# Mutating a helical minibinder against a head-tail adaptor protein

The target was a head-tail adaptor protein, or possibly one domain of it. Its site spanned several β-strands, the N-terminus and an arginine-rich loop.

Target sequence: MLACTETITHIRLCYDRKTDLESYICTAIHGVSWFGKLIATPENKGLTGAAKITVRIPEDAMPDITIRNGDFIVRGAVDAIETQADLKGLEYFTVLSVGDNRRSRRKDLRHWAVSGA

Starting 71-residue binder: PEEIMRRFDRIAESAKSPEEAVDGVEDALLRVIKDNPDFSEEERLEIAHAAFEIVEKYNARLDELERLRNQ

The binder met this site with helices 2 and 3. Each variant was built on the running best and compared with it. Nothing was measured at the bench: all structures and effects on binding were computed.

## 1. Asp27→Arg + Leu45→Phe

This pair scored below the starting design. On helix 2, Asp27 had formed a salt bridge with the target's Arg106, where arginine now put like charges together. On helix 3, Phe45 kept leucine's contacts with the target's Ala3 and Phe35. Repulsion, added bulk or both could have been responsible.

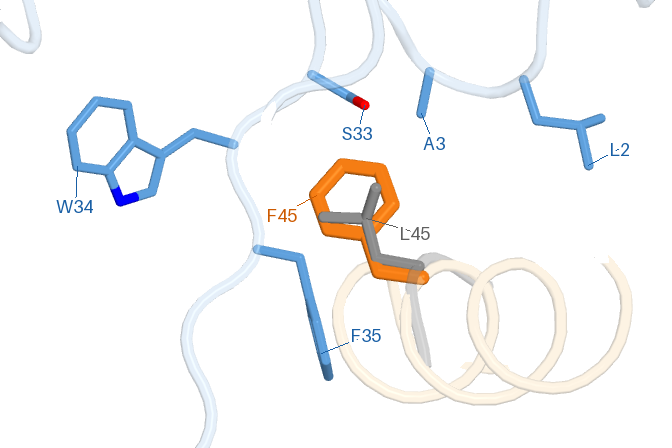
Leu45→Phe near the target's Ala3 and Phe35, with the old side chain gray, the new one orange and target residues blue. Here and below, any dashes link polar atoms that lie close in one sampled model; the text follows the consensus of the predictions, so the two can differ.

## 2. Asp27→Phe + Leu45→Phe

With phenylalanine at both positions, the variant was a far poorer predicted binder. Phe27 lay against the target's Arg106 in place of the salt bridge, and Phe45 again met Ala3 and Phe35. Both pairs had altered the same positions, leaving the cause unresolved.

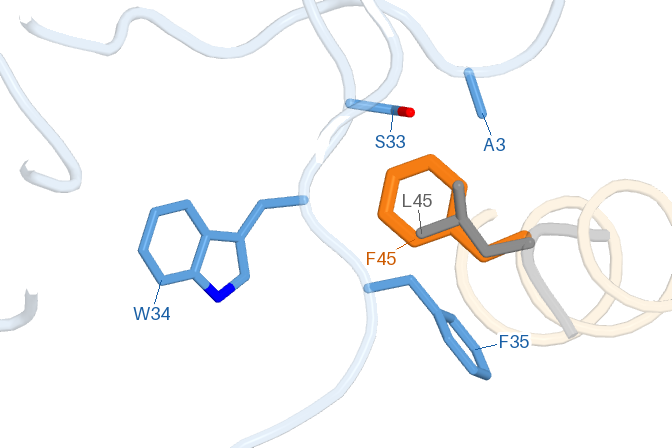
Leu45→Phe beside the target's Ala3, Ser33, Trp34 and Phe35.

## 3. Asp27→Phe

Alone, Asp27→Phe scored level with the start, which remained the running best. Ring packing on the target's Arg106 apparently compensated for the salt bridge. This implicated Phe45 in the previous loss, perhaps through crowding, although it was never tried alone.

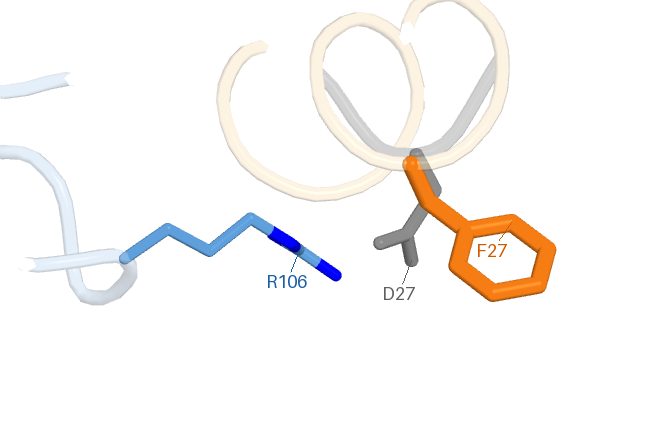
Asp27→Phe beside the target's Arg106.

## 4. Glu66→Val

Predicted binding was essentially unchanged by Glu66→Val, which was not kept. Late in helix 3, a salt bridge with the target's Arg103 gave way to a glancing contact. The binder's Asp63 also paired with that arginine, possibly making Glu66 redundant.

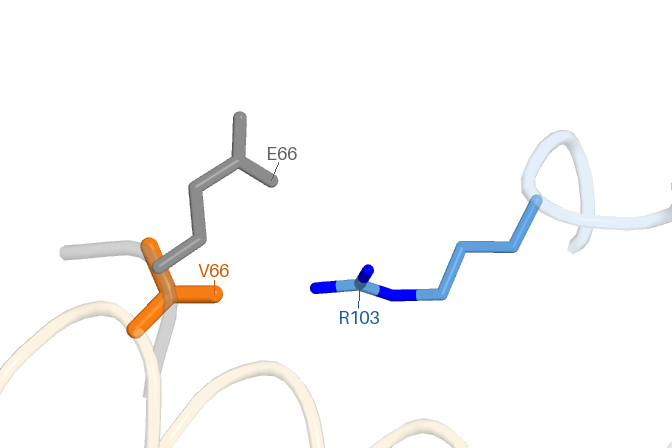
Glu66→Val beside the target's Arg103.

## 5. His49→Arg + Glu66→Gln

These mutations together scored far below the running best. His49, on helix 3, had rested on the target's Phe35 and Thr54 and hydrogen-bonded to Arg56. Arginine retained only Phe35, although the binder's Phe52 gained contact with the target's Leu109. Gln66 only grazed Arg103. Since valine had been tolerated at 66, the likelier cause was Arg49, a positive charge on an already basic surface.

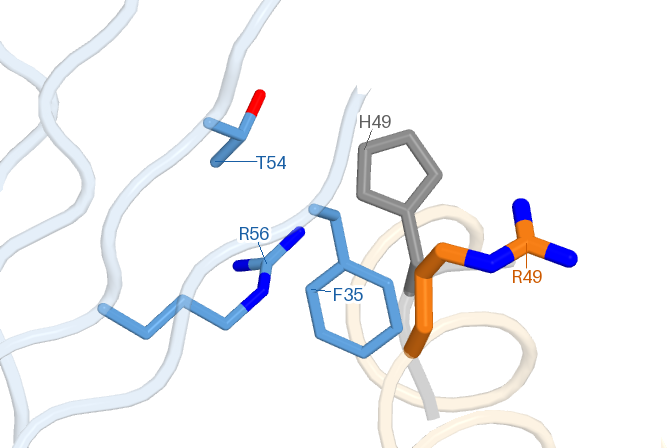
His49→Arg near the target's Phe35, Thr54 and Arg56.

## 6. His49→Tyr

The tyrosine variant was predicted to bind more weakly. It packed against the target's Phe35, Thr54 and Arg56, and hydrogen-bonded to Ser33 and the backbone of Ser33 and Thr54. These additions apparently did not make up for losing histidine's hydrogen bond to Arg56.

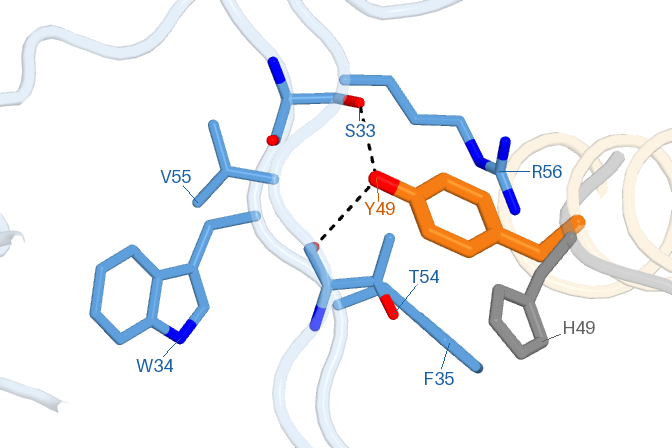
His49→Tyr among the target's Ser33, Phe35, Thr54 and Arg56.

## 7. His49→Phe

Phenylalanine here was also inferior by the score. Its ring contacted the target's Phe35, Lys37 and Thr54 but could not hydrogen-bond to Arg56. Every replacement had lost that bond, suggesting that the site suited a compact ring with a nitrogen able to accept it.

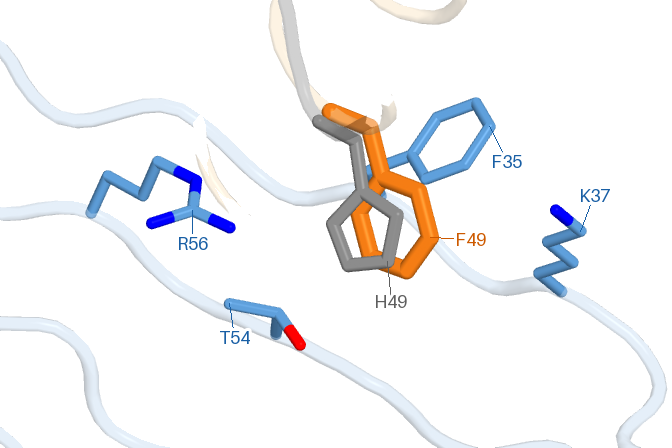
His49→Phe among the target's Phe35, Lys37, Thr54 and Arg56.

## 8. Met5→Phe + Glu46→Gln

This combination scored above the start and became the running best. Position 5, on helix 1, made no lasting target contact with either side chain. On helix 3, Glu46 had leaned on the target's Phe35, which glutamine only brushed. The contacts did not explain the gain, and neither mutation could be credited separately.

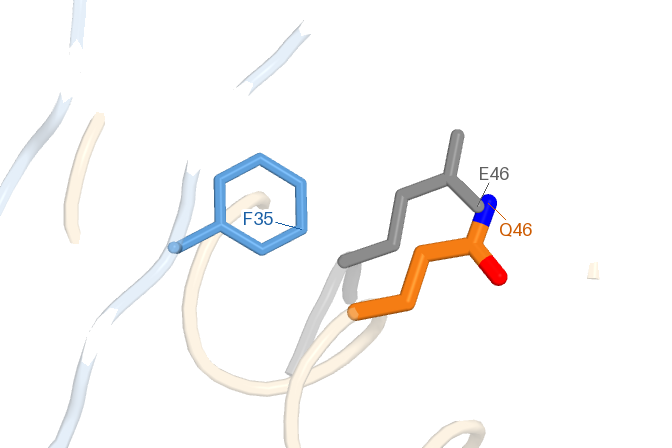
Glu46→Gln beside the target's Phe35.

## 9. Asp9→Glu

Asp9→Glu left the score about where it was and was dropped. It lengthened a helix 1 side chain without changing its charge, and neither acid engaged the target consistently.

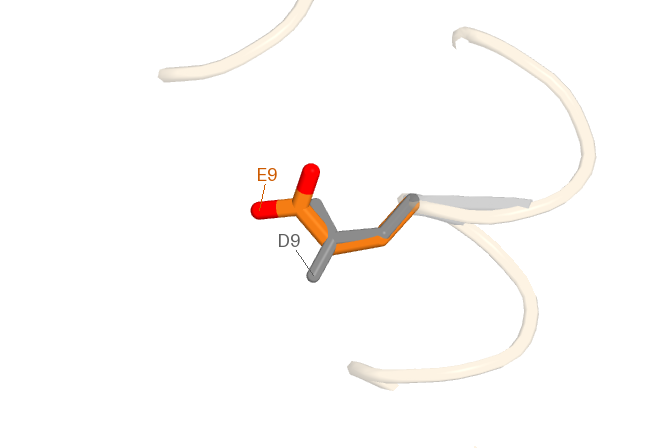
Asp9→Glu, with no target residue close enough to draw.

## 10. Val22→Ala

The Val22→Ala variant was a better predicted binder and was carried forward. Neither side chain at this helix 2 position held a target contact, and the binder's Glu26 stopped packing on the target's Arg106. Alanine favors helices more than valine does, so the benefit may have arisen within the binder.

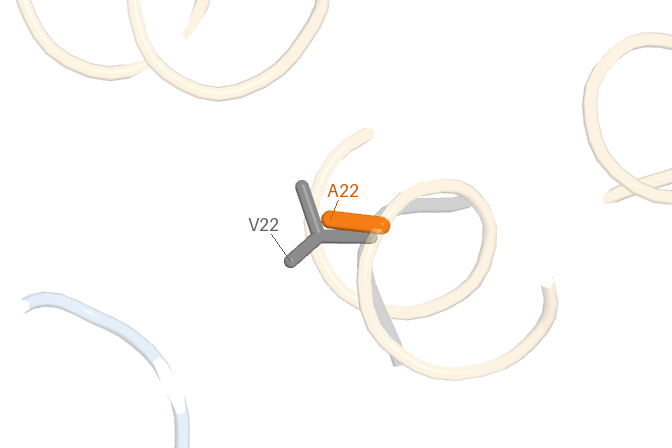
Val22→Ala, with no target residue near enough to show.

## 11. Glu53→Asp

Shortening Glu53 to aspartate gave a variant predicted to bind worse. Glu53, on helix 3, had paired with the target's Lys52 at the start but with Arg56 in the running best. Aspartate kept the Arg56 bridge, and the binder's Gln46 settled against the target's Phe35. No lost contact accounted for the decline; shorter reach or lower helix propensity might have.

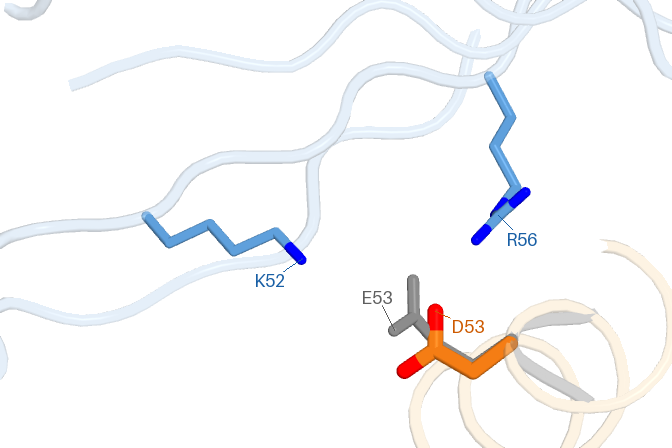
Glu53→Asp near the target's Lys52 and Arg56.

## 12. Glu41→Met

Glu41→Met made no appreciable difference to the score and was not retained. Early in helix 3, methionine packed on the target's Ala3, which glutamate had scarcely reached. The contact was probably too peripheral to matter.

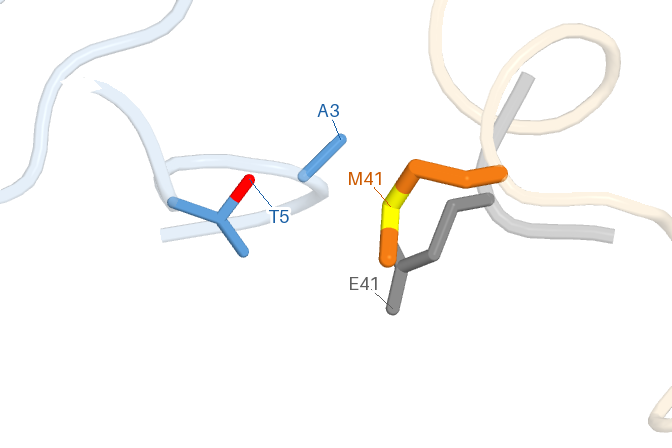
Glu41→Met near the target's Ala3 and Thr5.

## 13. Glu56→Thr + Leu62→Gln

This helix 3 pair was inferior to the running best by the score. Glu56 had formed a salt bridge with the target's Arg56 and both hydrogen-bonded to and packed on Asn101; threonine only skimmed Asn101. Gln62 lost leucine's packing on the target's Arg103.

Elsewhere, the binder's Gln46 gained packing on Phe35, but Asp23 and Glu26 lost their bridges to the target's Arg106, as did Glu66 to Arg103. Either mutation could have loosened this polar network.

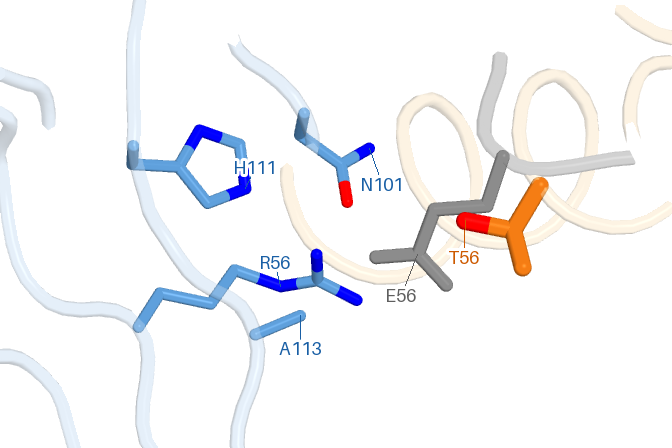
Glu56→Thr near the target's Arg56, Asn101, His111 and Ala113.

## 14. Phe52→Leu

Phe52→Leu was predicted to bind more tightly and became the running best. In the middle of helix 3, phenylalanine had contacted the target's Met1, Arg56 and His111, whereas leucine kept only Arg56.

The binder's Glu56, a turn away, traded its hydrogen bond to the target's Asn101 for one to His111 and gained packing on Ala113. His49 lost its packing on the target's Thr54. The smaller side chain may have let the helix seat more favorably despite touching less itself.

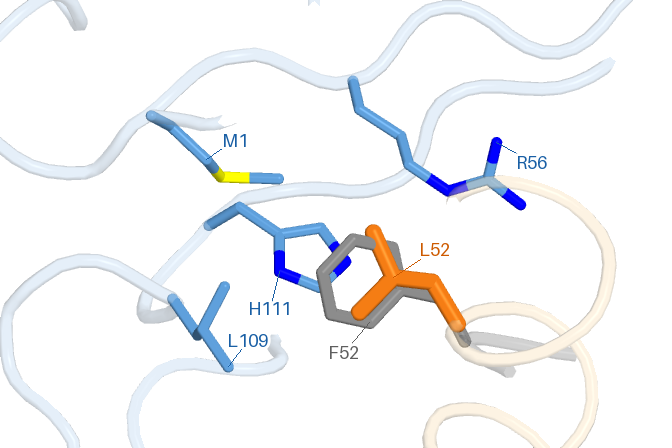
Phe52→Leu among the target's Met1, Arg56, Leu109 and His111.

## 15. Ala48→Gly

The glycine variant scored on a par with the running best and was set aside. Removing this helix 3 methyl group nearly abolished its contact with the target's Leu2, which suggested that the contact contributed little.

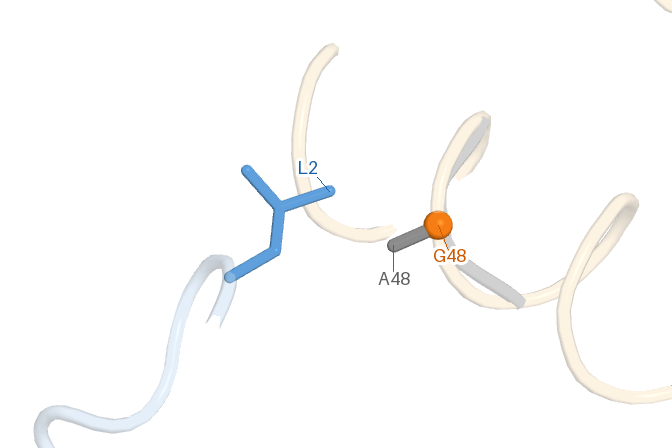
Ala48→Gly beside the target's Leu2.

## 16. Leu29→Glu

Leu29→Glu was predicted to bind far more weakly. Leucine, on helix 2, had packed on the target's Leu2; glutamate paired with Arg106 instead, and the binder shifted. Its Glu19 and Asp23 reached the target's Arg103, and Glu26 packed on Ser104.

Meanwhile, the binder's Ile33 left Leu2, Leu30 left Leu109, and Asp27 lost its bridge to Arg106. The charge seemed to have disrupted a hydrophobic anchor that new salt bridges could not replace.

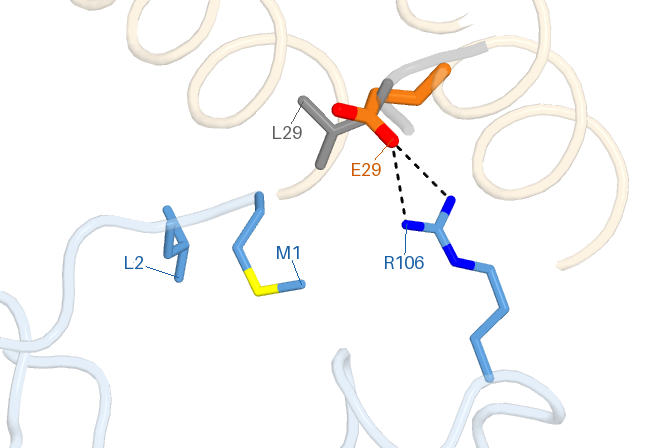
Leu29→Glu near the target's Met1, Leu2 and Arg106.

## 17. Ser14→Glu

The score was indifferent to Ser14→Glu, so serine stayed. Neither residue made sustained target contact from helix 1, and extra negative charge away from the interface brought no evident benefit.

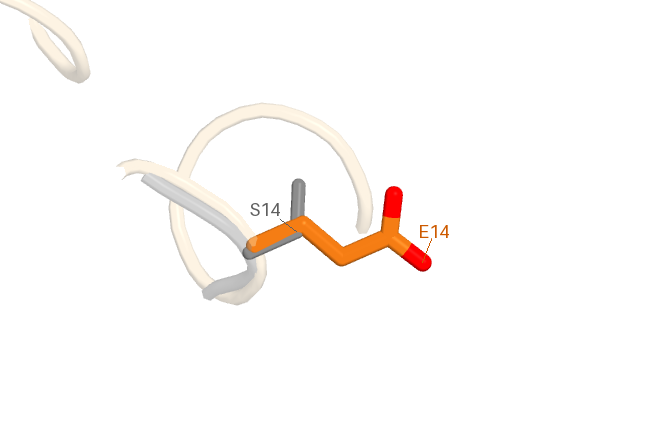
Ser14→Glu, with no target residue within drawing distance.

## 18. Glu66→Asp

Aspartate at 66 gave a comparable predicted binder and was not adopted. It preserved the salt bridge with the target's Arg103. Together with the valine result, this suggested a permissive position.

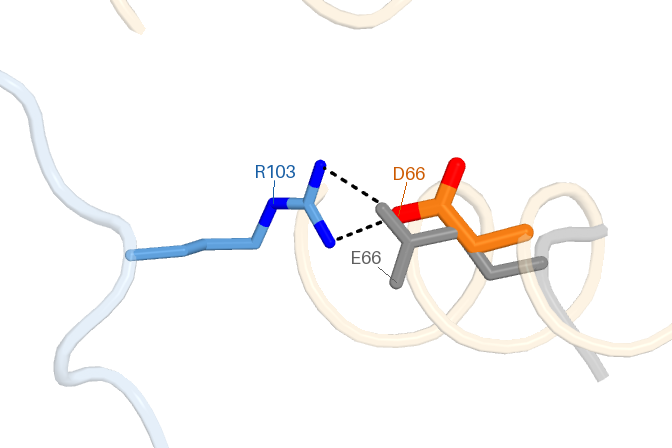
Glu66→Asp beside the target's Arg103.

## 19. Glu41→Met

Tried again with Leu52 in place, Glu41→Met still scored about the same, and the running best stood. Glutamate now had no persistent target contact, while methionine reached the target's Ala3 and Thr5. Extra packing at this edge again seemed unimportant.

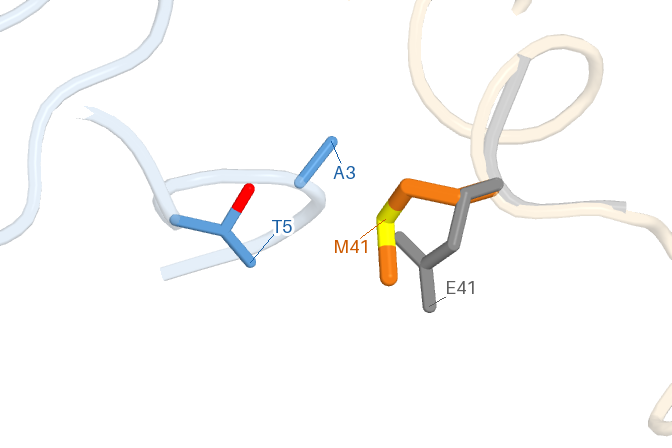
Glu41→Met alongside the target's Ala3 and Thr5.

## The final design and what the target favored

The overall best carried Met5→Phe + Val22→Ala + Glu46→Gln + Phe52→Leu. It scored far above the start, and its interface was predicted with confidence.

Final sequence: PEEIFRRFDRIAESAKSPEEAADGVEDALLRVIKDNPDFSEEERLQIAHAALEIVEKYNARLDELERLRNQ

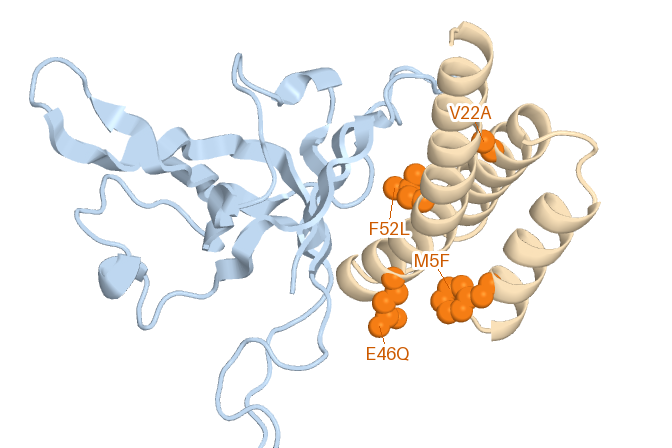
The final complex, with the target pale blue, the binder pale orange and side chains that differ from the start as orange spheres.

The predictions favored a hydrophobic anchor, with the binder's Leu29 and Ile33 on the target's Leu2, and Leu30 on Leu109. Along helix 3, they favored histidine at 49 to hydrogen-bond to the target's Arg56, leucine over phenylalanine at 52, and glutamate over aspartate at 53. Leucine also appeared preferable at 45, against the target's Ala3 and Phe35.

Acids complemented the basic surface: the binder's Asp23, Asp27, Glu56 and Asp63 paired with the target's Arg105, Arg106, Arg56 and Arg103, respectively. Not every bridge was needed, since position 27 tolerated phenylalanine and 66 tolerated valine. Away from direct contact, alanine was favored at 22, while Phe5 and Gln46 were supported only as a pair.

The clearest things to avoid were a charge at 29 and the tested replacements of His49. Paired mutations also cautioned against arginine at 27, added bulk at 45, and giving up Glu56 and Leu62 together. Additional contacts alone did not ensure better predicted binding.